How does a small helical protein grip a surface that offers few large hydrophobic side chains? This site, on a DUF1311 domain-containing protein from Comamonadaceae, is rich in serine and glycine, with opposite charges side by side. Its polar groups are already satisfied by water, so a binder that covers them has to offer suitable partners in return.

The target sequence is: MTSFAACASAASPPASISPYALREECSAFSQAGMHDCLAKKAASSQKELRQAEERATDTLSKWDEDGKYVSQSKSRLATSIKDFSKYRDTQCDFQASLSGGGAGNSREIGRLACVSELNYVRARQLLEAVNDLPLK

The starting design, a 75-residue minibinder, is: SPTRTALAIVKFLIKILDKKLEKVDAELKEAKASGNEEATKAASKRLEELDEQWKALNKLLIALEAILAEERRRQ

The predicted pose of the binder on its target:
């Protein structure tokens, strides 16, 4: 099976979701402007994540499978949603802290970029996971 | 490596600029609130100068991080 070996083939993401793409898109502004640009991207990414979570849940409700297993998958998804949200926040806080003392707005800029990237990647993962399920 | 050395220097300079920007942002906010037009002009000019320096270093930072990531992938 190709499950975890596929993660090693890191050639899959387009350039637009690279770890630097979001900061590059906002790099033409002053520091305050870059902060505002990334804050908007973080808000948009949260909306996209929420929509992907809802669509994944709705897809599971239509999955052509025994109701016992549909219910189990919906329960596992709910747990995964909560765990991702906590992971994202703690990971991005950790990464932002690496700016060290005196970091002002550059710390928050880094945090917003981190949150945005993780949300967009997660939203895609959720949609891909349920995309091919046979529906009732 | 020369890329890691340059990155460390750029990060240090950005921290200095972050402190200066934070101070000037506070000075500008206070000058505007008090209606002090001369202080507002001075703070605005200094902010513009610091932002140009910050933007240049920030673009360099992003480029150096991308170079370092590519170097790591080739190893």
């Amino acid at each position: 099976m190709t499950s975890f070996a596929a993660c090693a083939s890191a050639a899959s993401p387009p350039a637009s979701i690279s770890p630097y793409a979001l900061r590059e898109e906002c790099s033409a502004f002053s520091q305050a402007g870059m902060h505002d640009c990334l804050a908007k991207k973080a808000a948009s990414s949260q909306k996209e994540l929420r929509q992907a979570e809802e669509r994944a849940t709705d897809t599971l409700s239509k999955w052509d499978e025994d109701g016992k297993y549909v219910s189990q998958s919906k329960s596992r998804l709910a747990t995964s949603i909560k765990d991702f949200s906590k992971y994202r926040d703690t990971q991005c806080d950790f990464q932002a802290s690496l700016s060290g003392g005196g970091a002002g707005n550059s710390r928050e800029i880094g945090r917003l970029a981190c949150v945005s990237e993780l949300n967009y990647v997660r939203a895609r993962q959720l949609l891909e996971a349920v995309n091919d399920l046979p529906l009732k | 490596s020369p890329t890691r050395t340059a990155l460390a220097i750029v990060k240090f300079l950005i921290k200095i600029l972050d402190k200066k920007l934070e101070k000037v942002d506070a000075e500008l906010k206070e000058a505007k609130a008090s209606g002090n037009e001369e202080a507002t002009k001075a703070a605005s000019k200094r902010l513009e100068e610091l932002d140009e320096q910050w933007k240049a270093l920030n673009k360099l930072l992003i480029a150096l991080e991308a170079i370092l990531a590519e170097e790591r992938r080739r190893q």

The binder's first helix meets target Gln31 and the stretch from Gly102 to Ser106. Its second runs from target Ser30 and Gln31, past Met34 and Ser27, to Arg23 and Tyr20. All structures here are models, and the binding effects estimated from them have not been tested by experiment.

Every replacement is in the binder. Each mutant is made from, and compared with, the template, meaning the best design up to that point.

Q: What happens when Asp51 to Asn is combined with Ala66 to Glu, both in the second helix?

A: Predicted binding is stronger. Asn51 lies against target Ser30 and hydrogen-bonds to the backbone of Gln31, as the aspartate does, but without a charge. Glu66 rests on target Tyr20, which the short alanine only grazes. Either the neutral amide or the longer reach could be responsible. This mutant becomes the template.

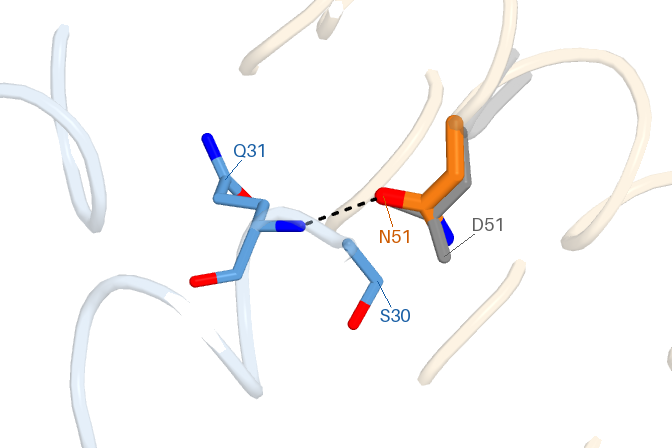
Asp51 to Asn beside target Ser30 and Gln31, with the old side chain gray, the new one orange and target residues blue. These views use one predicted model apiece and draw its polar contacts as dashes; the text goes by what most predictions agree on, which may be fewer bonds.

Q: How does the design respond to Lys55 to Leu with Ala69 to Phe?

A: Predicted binding is weaker, and both are dropped. Leu55 keeps the lysine's contacts with target Phe29 and Ser30, while Phe69 touches Pro19 as well as Tyr20. Binder Ile62 gains contact with target Glu24, but Glu66 also comes near that residue's negative charge. Repulsion may offset the added hydrophobic contact, though the contacts give no clear explanation.

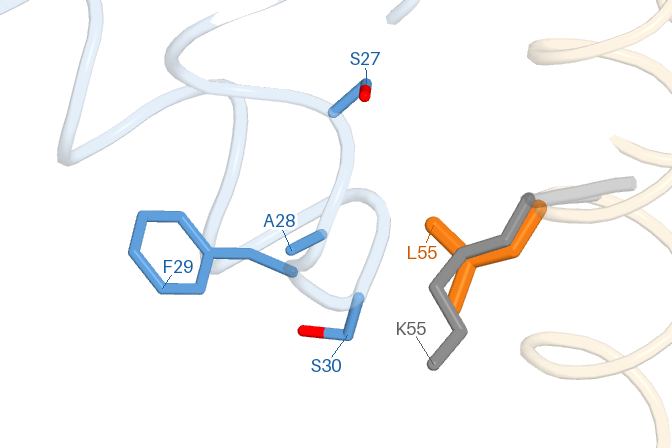
Lys55 to Leu, with target Ser27, Ala28, Phe29 and Ser30.

Q: What does Ala69 to Asp do on its own?

A: It makes predicted binding stronger, and it joins the template. Aspartate keeps the alanine's contact with target Tyr20 and adds a hydrogen bond, a natural pairing for a carboxylate and a tyrosine hydroxyl. Ile62 and Glu66 again approach target Glu24, so that like-charge encounter cannot by itself rule out a gain.

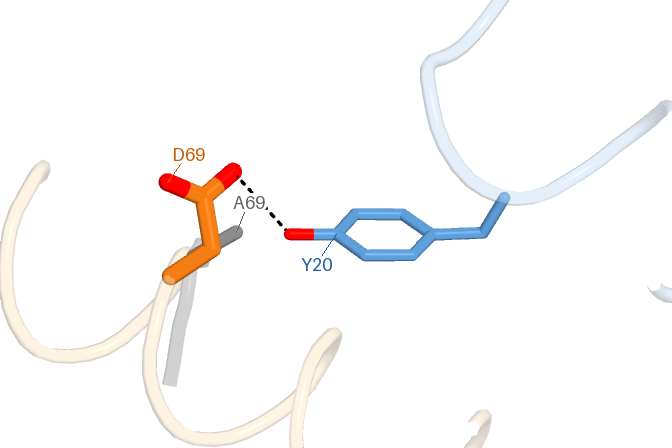
Ala69 to Asp next to target Tyr20.

Q: What follows from Asn51 to Asp together with Glu66 to Pro?

A: Predicted binding is much weaker, so the template stands. Asp51 has the same contacts with target Ser30 and Gln31 as the asparagine. Pro66 still touches target Tyr20 and removes the like charge near Glu24. However, proline lacks the backbone NH that a helix needs for hydrogen bonding, and it may distort this segment. The pair does not isolate that effect.

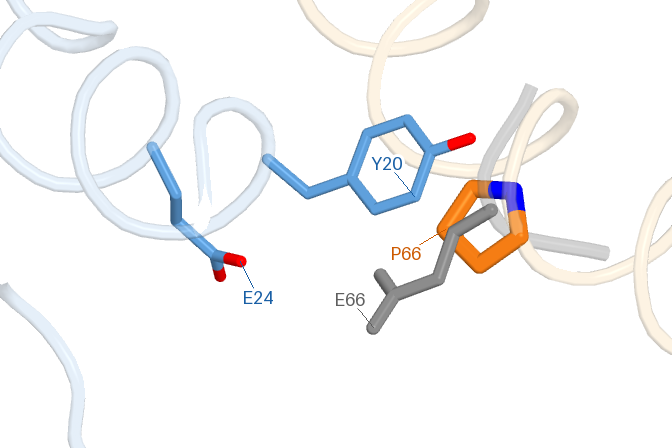
Glu66 to Pro, with target Tyr20 and Glu24.

Q: What about Trp54 to Tyr and Asn58 to Phe, one helical turn apart?

A: This mutant has much weaker predicted binding and is discarded. In the template, Trp54 spans target Ser30, Gln31, Met34 and Ile109 and hydrogen-bonds to Ser106, while Asn58 touches Met34. The mutant cannot be placed reliably on the target, so its contacts are unknown. Tyrosine may cover too little surface, or phenylalanine may crowd the site.

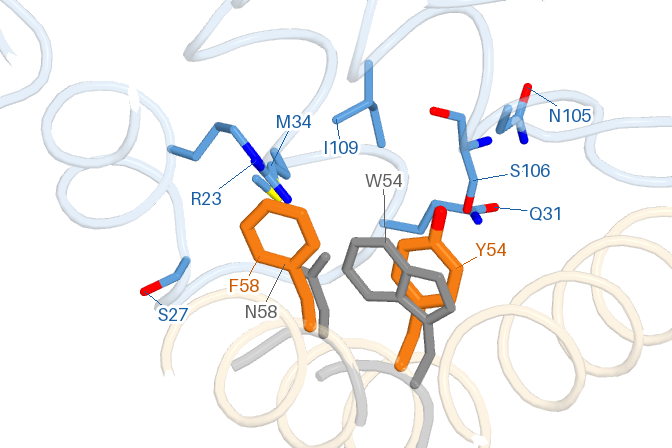
Trp54 to Tyr and Asn58 to Phe, overlaid on the template's pose near target Gln31, Met34, Ser106 and Ile109.

Q: How does Leu21 to Phe, in the first helix, fare alongside Lys59 to Leu, in the second?

A: The pair gives weaker predicted binding and is not kept. Phe21 sits against target Gln31 as leucine does, but Leu59 only brushes Ser27, where lysine makes fuller contact. Elsewhere, Trp54 leaves target Ile109 and Asp69 loses its hydrogen bond to Tyr20. These scattered losses suggest a shift of the binder, which either replacement could cause.

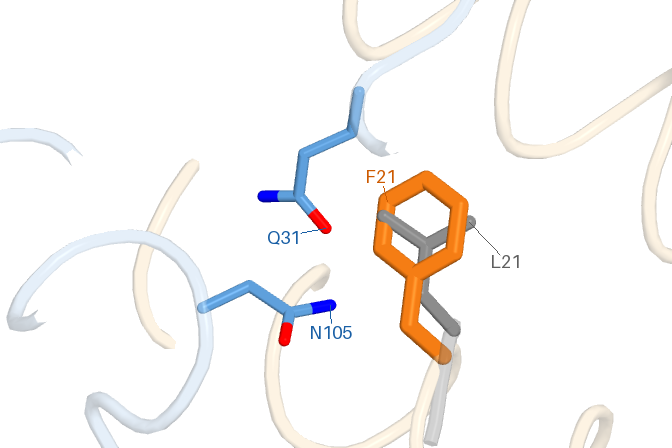
Leu21 to Phe near target Gln31 and Asn105.

Q: What is the effect of Glu65 to Arg with Asp69 to Tyr?

A: Predicted binding becomes weaker, leaving the template unchanged. Glu65 forms a salt bridge with target Arg23 and a backbone hydrogen bond with Tyr20. Arg65 touches Tyr20 but sets one positive charge beside another. Tyr69 gives up the aspartate's bond to Tyr20 and lies against target Ser18 and Pro19 instead. Both replacements remove polar pairings, and both may contribute.

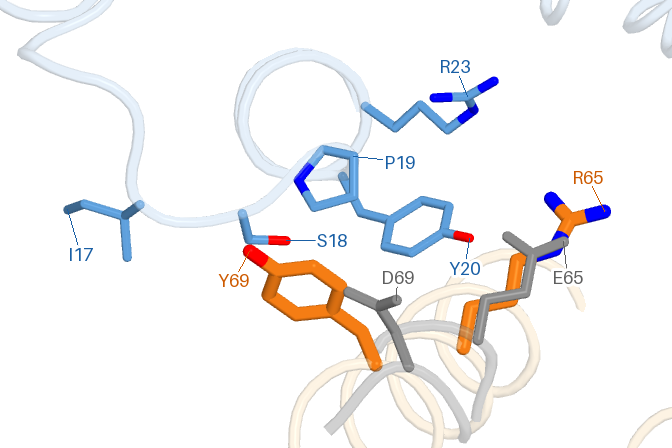
Glu65 to Arg and Asp69 to Tyr, with target Ser18, Pro19, Tyr20 and Arg23.

Q: And if Glu66 to Pro is paired with Asp69 to Glu?

A: The result is weaker predicted binding, and neither is retained. Pro66 again touches target Tyr20 and removes the charge near Glu24. Glu69 keeps the hydrogen bond to Tyr20 but no longer nestles against it, perhaps because it is longer. Two weaker mutants now share Pro66, which casts suspicion on it without proving the case.

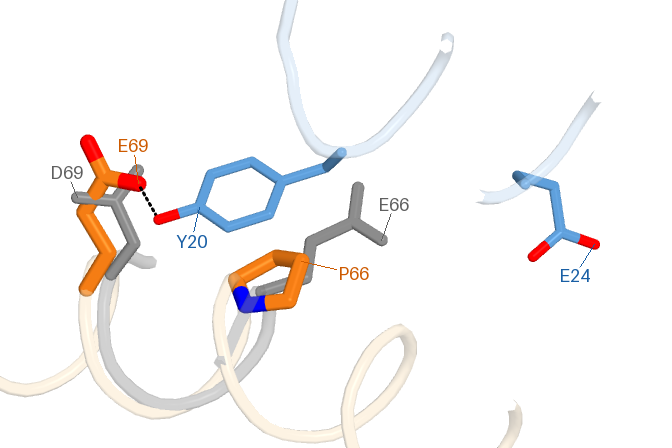
Glu66 to Pro and Asp69 to Glu beside target Tyr20 and Glu24.

Q: What comes of Asp25 to Glu, in the first helix, with Ala56 to Pro, in the second?

A: Predicted binding is stronger, and both enter the template. Asp25 has no lasting target contact, whereas glutamate, one methylene longer, hydrogen-bonds to target Asn105. Position 56 stays off the target before and after. Lys55 trades target Ala28 for Phe29, Lys59 gains a hydrogen bond to Ser27, and Trp54 loses Ile109. Glu25 offers the direct explanation, but the proline might also help by adjusting the helix.

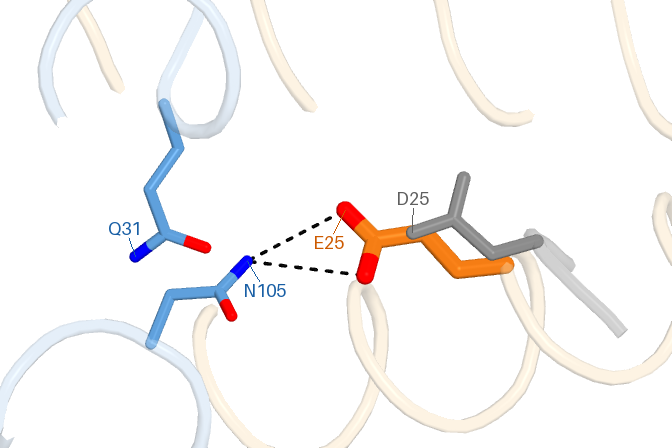
Asp25 to Glu, with target Gln31 and Asn105.

Q: What does the single replacement Leu21 to Arg bring?

A: It brings much weaker predicted binding and is set aside. Arginine keeps the leucine's contact with target Gln31 and even adds a hydrogen bond. Yet Lys19 loses target Gly102, Glu25 loses its bond to Asn105, and Lys55 loses Phe29. The long, charged side chain seems to unsettle the surrounding fit, at a cost the new bond cannot repay.

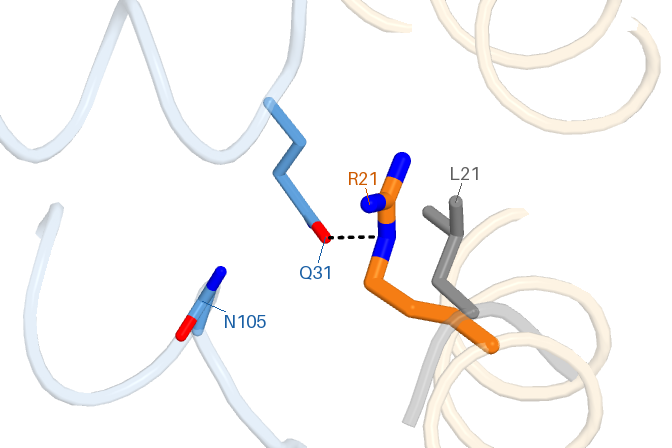
Leu21 to Arg near target Gln31 and Asn105.

Q: How does Arg73 to Glu, near the binder's C-terminus, affect things?

A: Predicted binding is essentially unchanged, and the template keeps its arginine. Neither side chain makes a persistent contact with the target, which probably explains why even a charge reversal matters so little here.

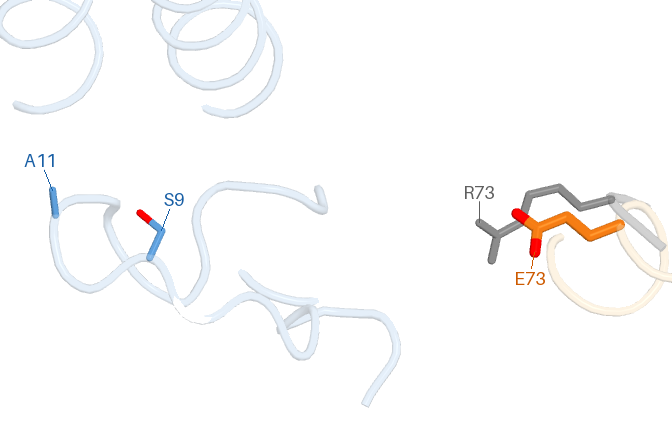
Arg73 to Glu, with target Ser9 and Ala11.

Q: What results from Ile62 to Val plus Arg73 to Pro?

A: Much weaker binding is predicted, so neither goes forward. Ile62 lies against target Tyr20 and Arg23, while the smaller valine touches Glu24 instead. The hydrogen bonds from Lys59 to target Ser27 and from Asp69 to Tyr20 disappear too. Position 73 remains out of contact. Lost packing at 62 is a plausible cause, although proline could also disturb the end of the helix.

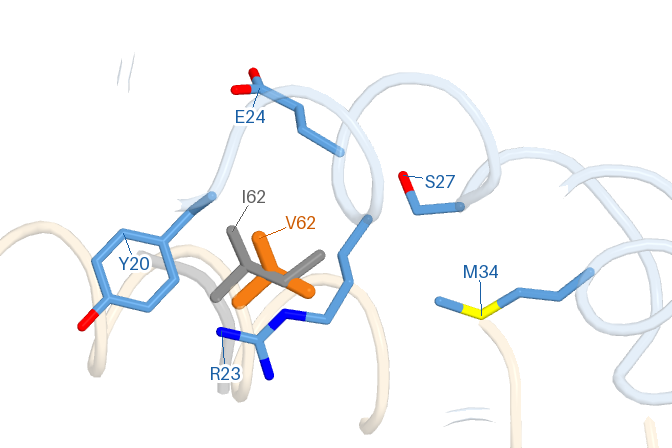
Ile62 to Val among target Tyr20, Arg23, Glu24 and Ser27.

Q: What happens with Lys59 to Phe alone?

A: Predicted binding turns weaker, and lysine stays. It both touches target Ser27 and hydrogen-bonds to it, whereas phenylalanine makes no consistent target contact. A flexible chain with a polar tip appears to suit this serine better than a hydrophobic group, which agrees with the earlier mutant carrying Leu59.

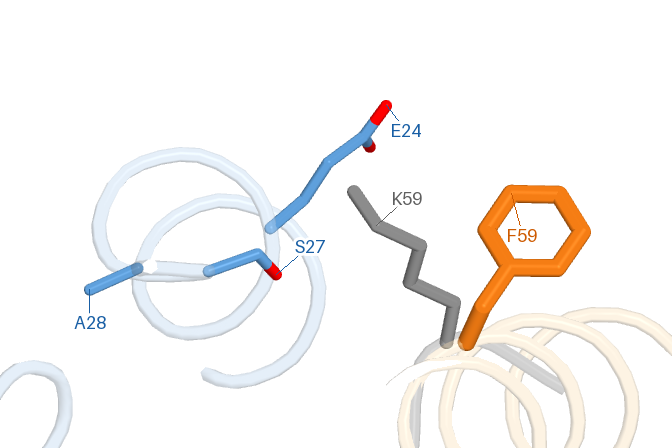
Lys59 to Phe, with target Glu24, Ser27 and Ala28.

Q: How does the binder take Asn58 to Lys together with Glu65 to Trp?

A: Predicted binding is far weaker, and the mutant is dropped. In the template, Asn58 only skims target Ser27 and Met34, while Glu65 touches Tyr20 and pairs with Arg23. No dependable binding arrangement emerges for the mutant. Tryptophan cannot form that salt bridge, and lysine adds length and charge, but their effects cannot be separated.

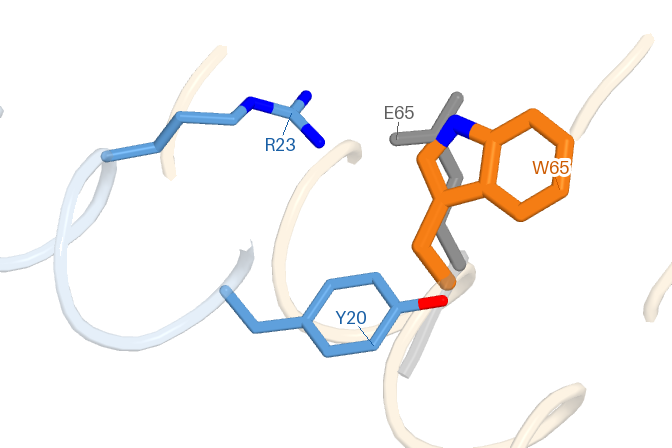
Glu65 to Trp, overlaid on the template's pose beside target Tyr20 and Arg23.

Q: What about Trp54 to Gln with Lys59 to Arg?

A: Here predicted binding is much weaker, and the template is retained. The model cannot say with confidence where this mutant sits. Glutamine lacks the broad ring that covers target Ser30, Gln31 and Met34, whereas arginine could in principle still bond to Ser27 as lysine does. Losing tryptophan is therefore the likelier cause, though it is not isolated.

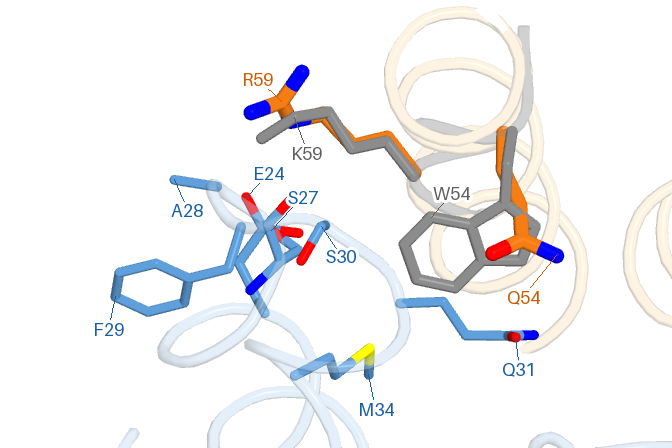
Trp54 to Gln and Lys59 to Arg, overlaid on the template's pose near target Ser27, Ser30, Gln31 and Met34.

Q: What do Asn51 to Glu and Lys55 to Ser do together?

A: They make predicted binding much weaker and are not adopted. Glu51 keeps the contact with target Ser30 and the bond to the Gln31 backbone, and now rests against Gln31 too. Ser55, like lysine, touches target Phe29. Farther along, Lys59 no longer lies against target Ser27, and Asp69 loses its bond to Tyr20. Changed side-chain lengths may shift the helix, since the local contacts alone do not explain the loss.

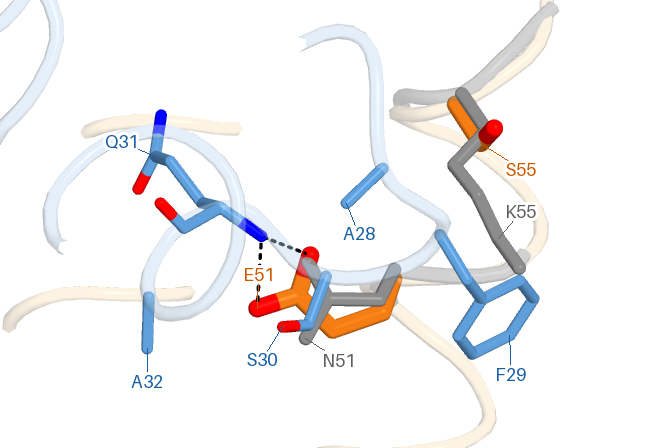
Asn51 to Glu and Lys55 to Ser, with target Phe29, Ser30 and Gln31.

Q: How does Ile62 to Met compare with the template?

A: Its predicted binding is much weaker, so isoleucine remains. Methionine keeps target Arg23 but exchanges Tyr20 for Ser27, while Lys55 loses Phe29 and Lys59 no longer rests on Ser27. Like valine, it is hydrophobic yet misses Tyr20, suggesting that this position depends on isoleucine's particular size and branching.

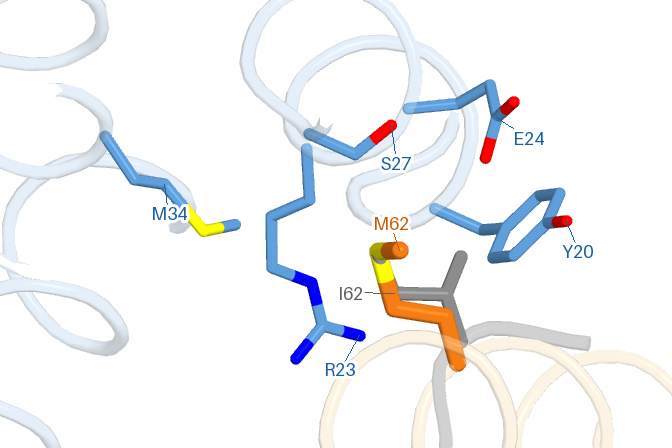
Ile62 to Met among target Tyr20, Arg23, Ser27 and Met34.

Q: What is the outcome of Glu27 to Asp, in the binder's first helix, with Asn51 to Asp?

A: Predicted binding stays about level, and the template is kept. Binder position 27 has no regular target contact with either acid. Asp51 preserves the contact with target Ser30 and the bond to the Gln31 backbone. Unless the two effects cancel, Asn and Asp are nearly interchangeable here, which points toward position 66 in both earlier mutants that changed 51 and 66 together.

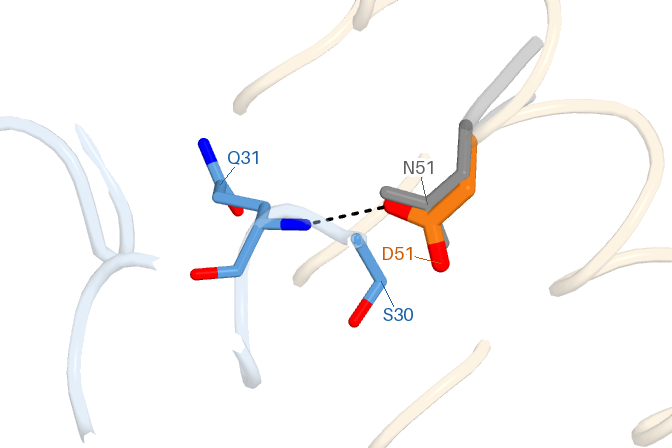
Asn51 to Asp beside target Ser30 and Gln31.

The best design overall carries Asp25 to Glu, Asp51 to Asn, Ala56 to Pro, Ala66 to Glu and Ala69 to Asp. Its predicted binding is much stronger than that of the starting design, and its interface is modelled with confidence.

The final sequence is: SPTRTALAIVKFLIKILDKKLEKVEAELKEAKASGNEEATKAASKRLEELNEQWKPLNKLLIALEEILDEERRRQ

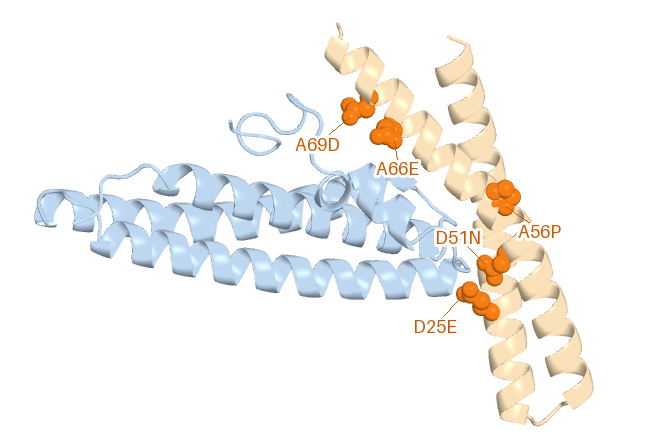
The final complex, with the target pale blue, the binder pale orange and side chains that differ from the start as orange spheres.

For this target, the predictions favor a few well-fitted hydrophobic side chains surrounded by polar partners of the right length. Binder Trp54 supplies a broad ring over target Ser30, Gln31 and Met34, Leu21 rests against Gln31, and Ile62 fits against Tyr20 and Arg23. Acids suit the end of the second helix, where Glu65 pairs with target Arg23, Glu66 lies on Tyr20 and the short Asp69 hydrogen-bonds to it.

Along that helix, the models favor Asn or Asp at 51 for the target Gln31 backbone, and Lys59 for Ser27, with Lys55 retained beside Phe29. On the first helix, Glu25 reaches target Asn105. Three residues that are never varied also contribute contacts: Lys15 bonds to the backbone of target Ser99 and Gly101, Asp18 bonds to Gln31 and Ser106, and Lys19 touches Gly102.

The clearest things to avoid are Arg21, Phe59 and Met62, each of which weakens predicted binding alone. Paired replacements also argue, less directly, against giving up Trp54 or Glu65, shortening Ile62, or placing proline at 66 or an aromatic ring at 69. An added contact is expected to help mainly when the neighbouring fit survives.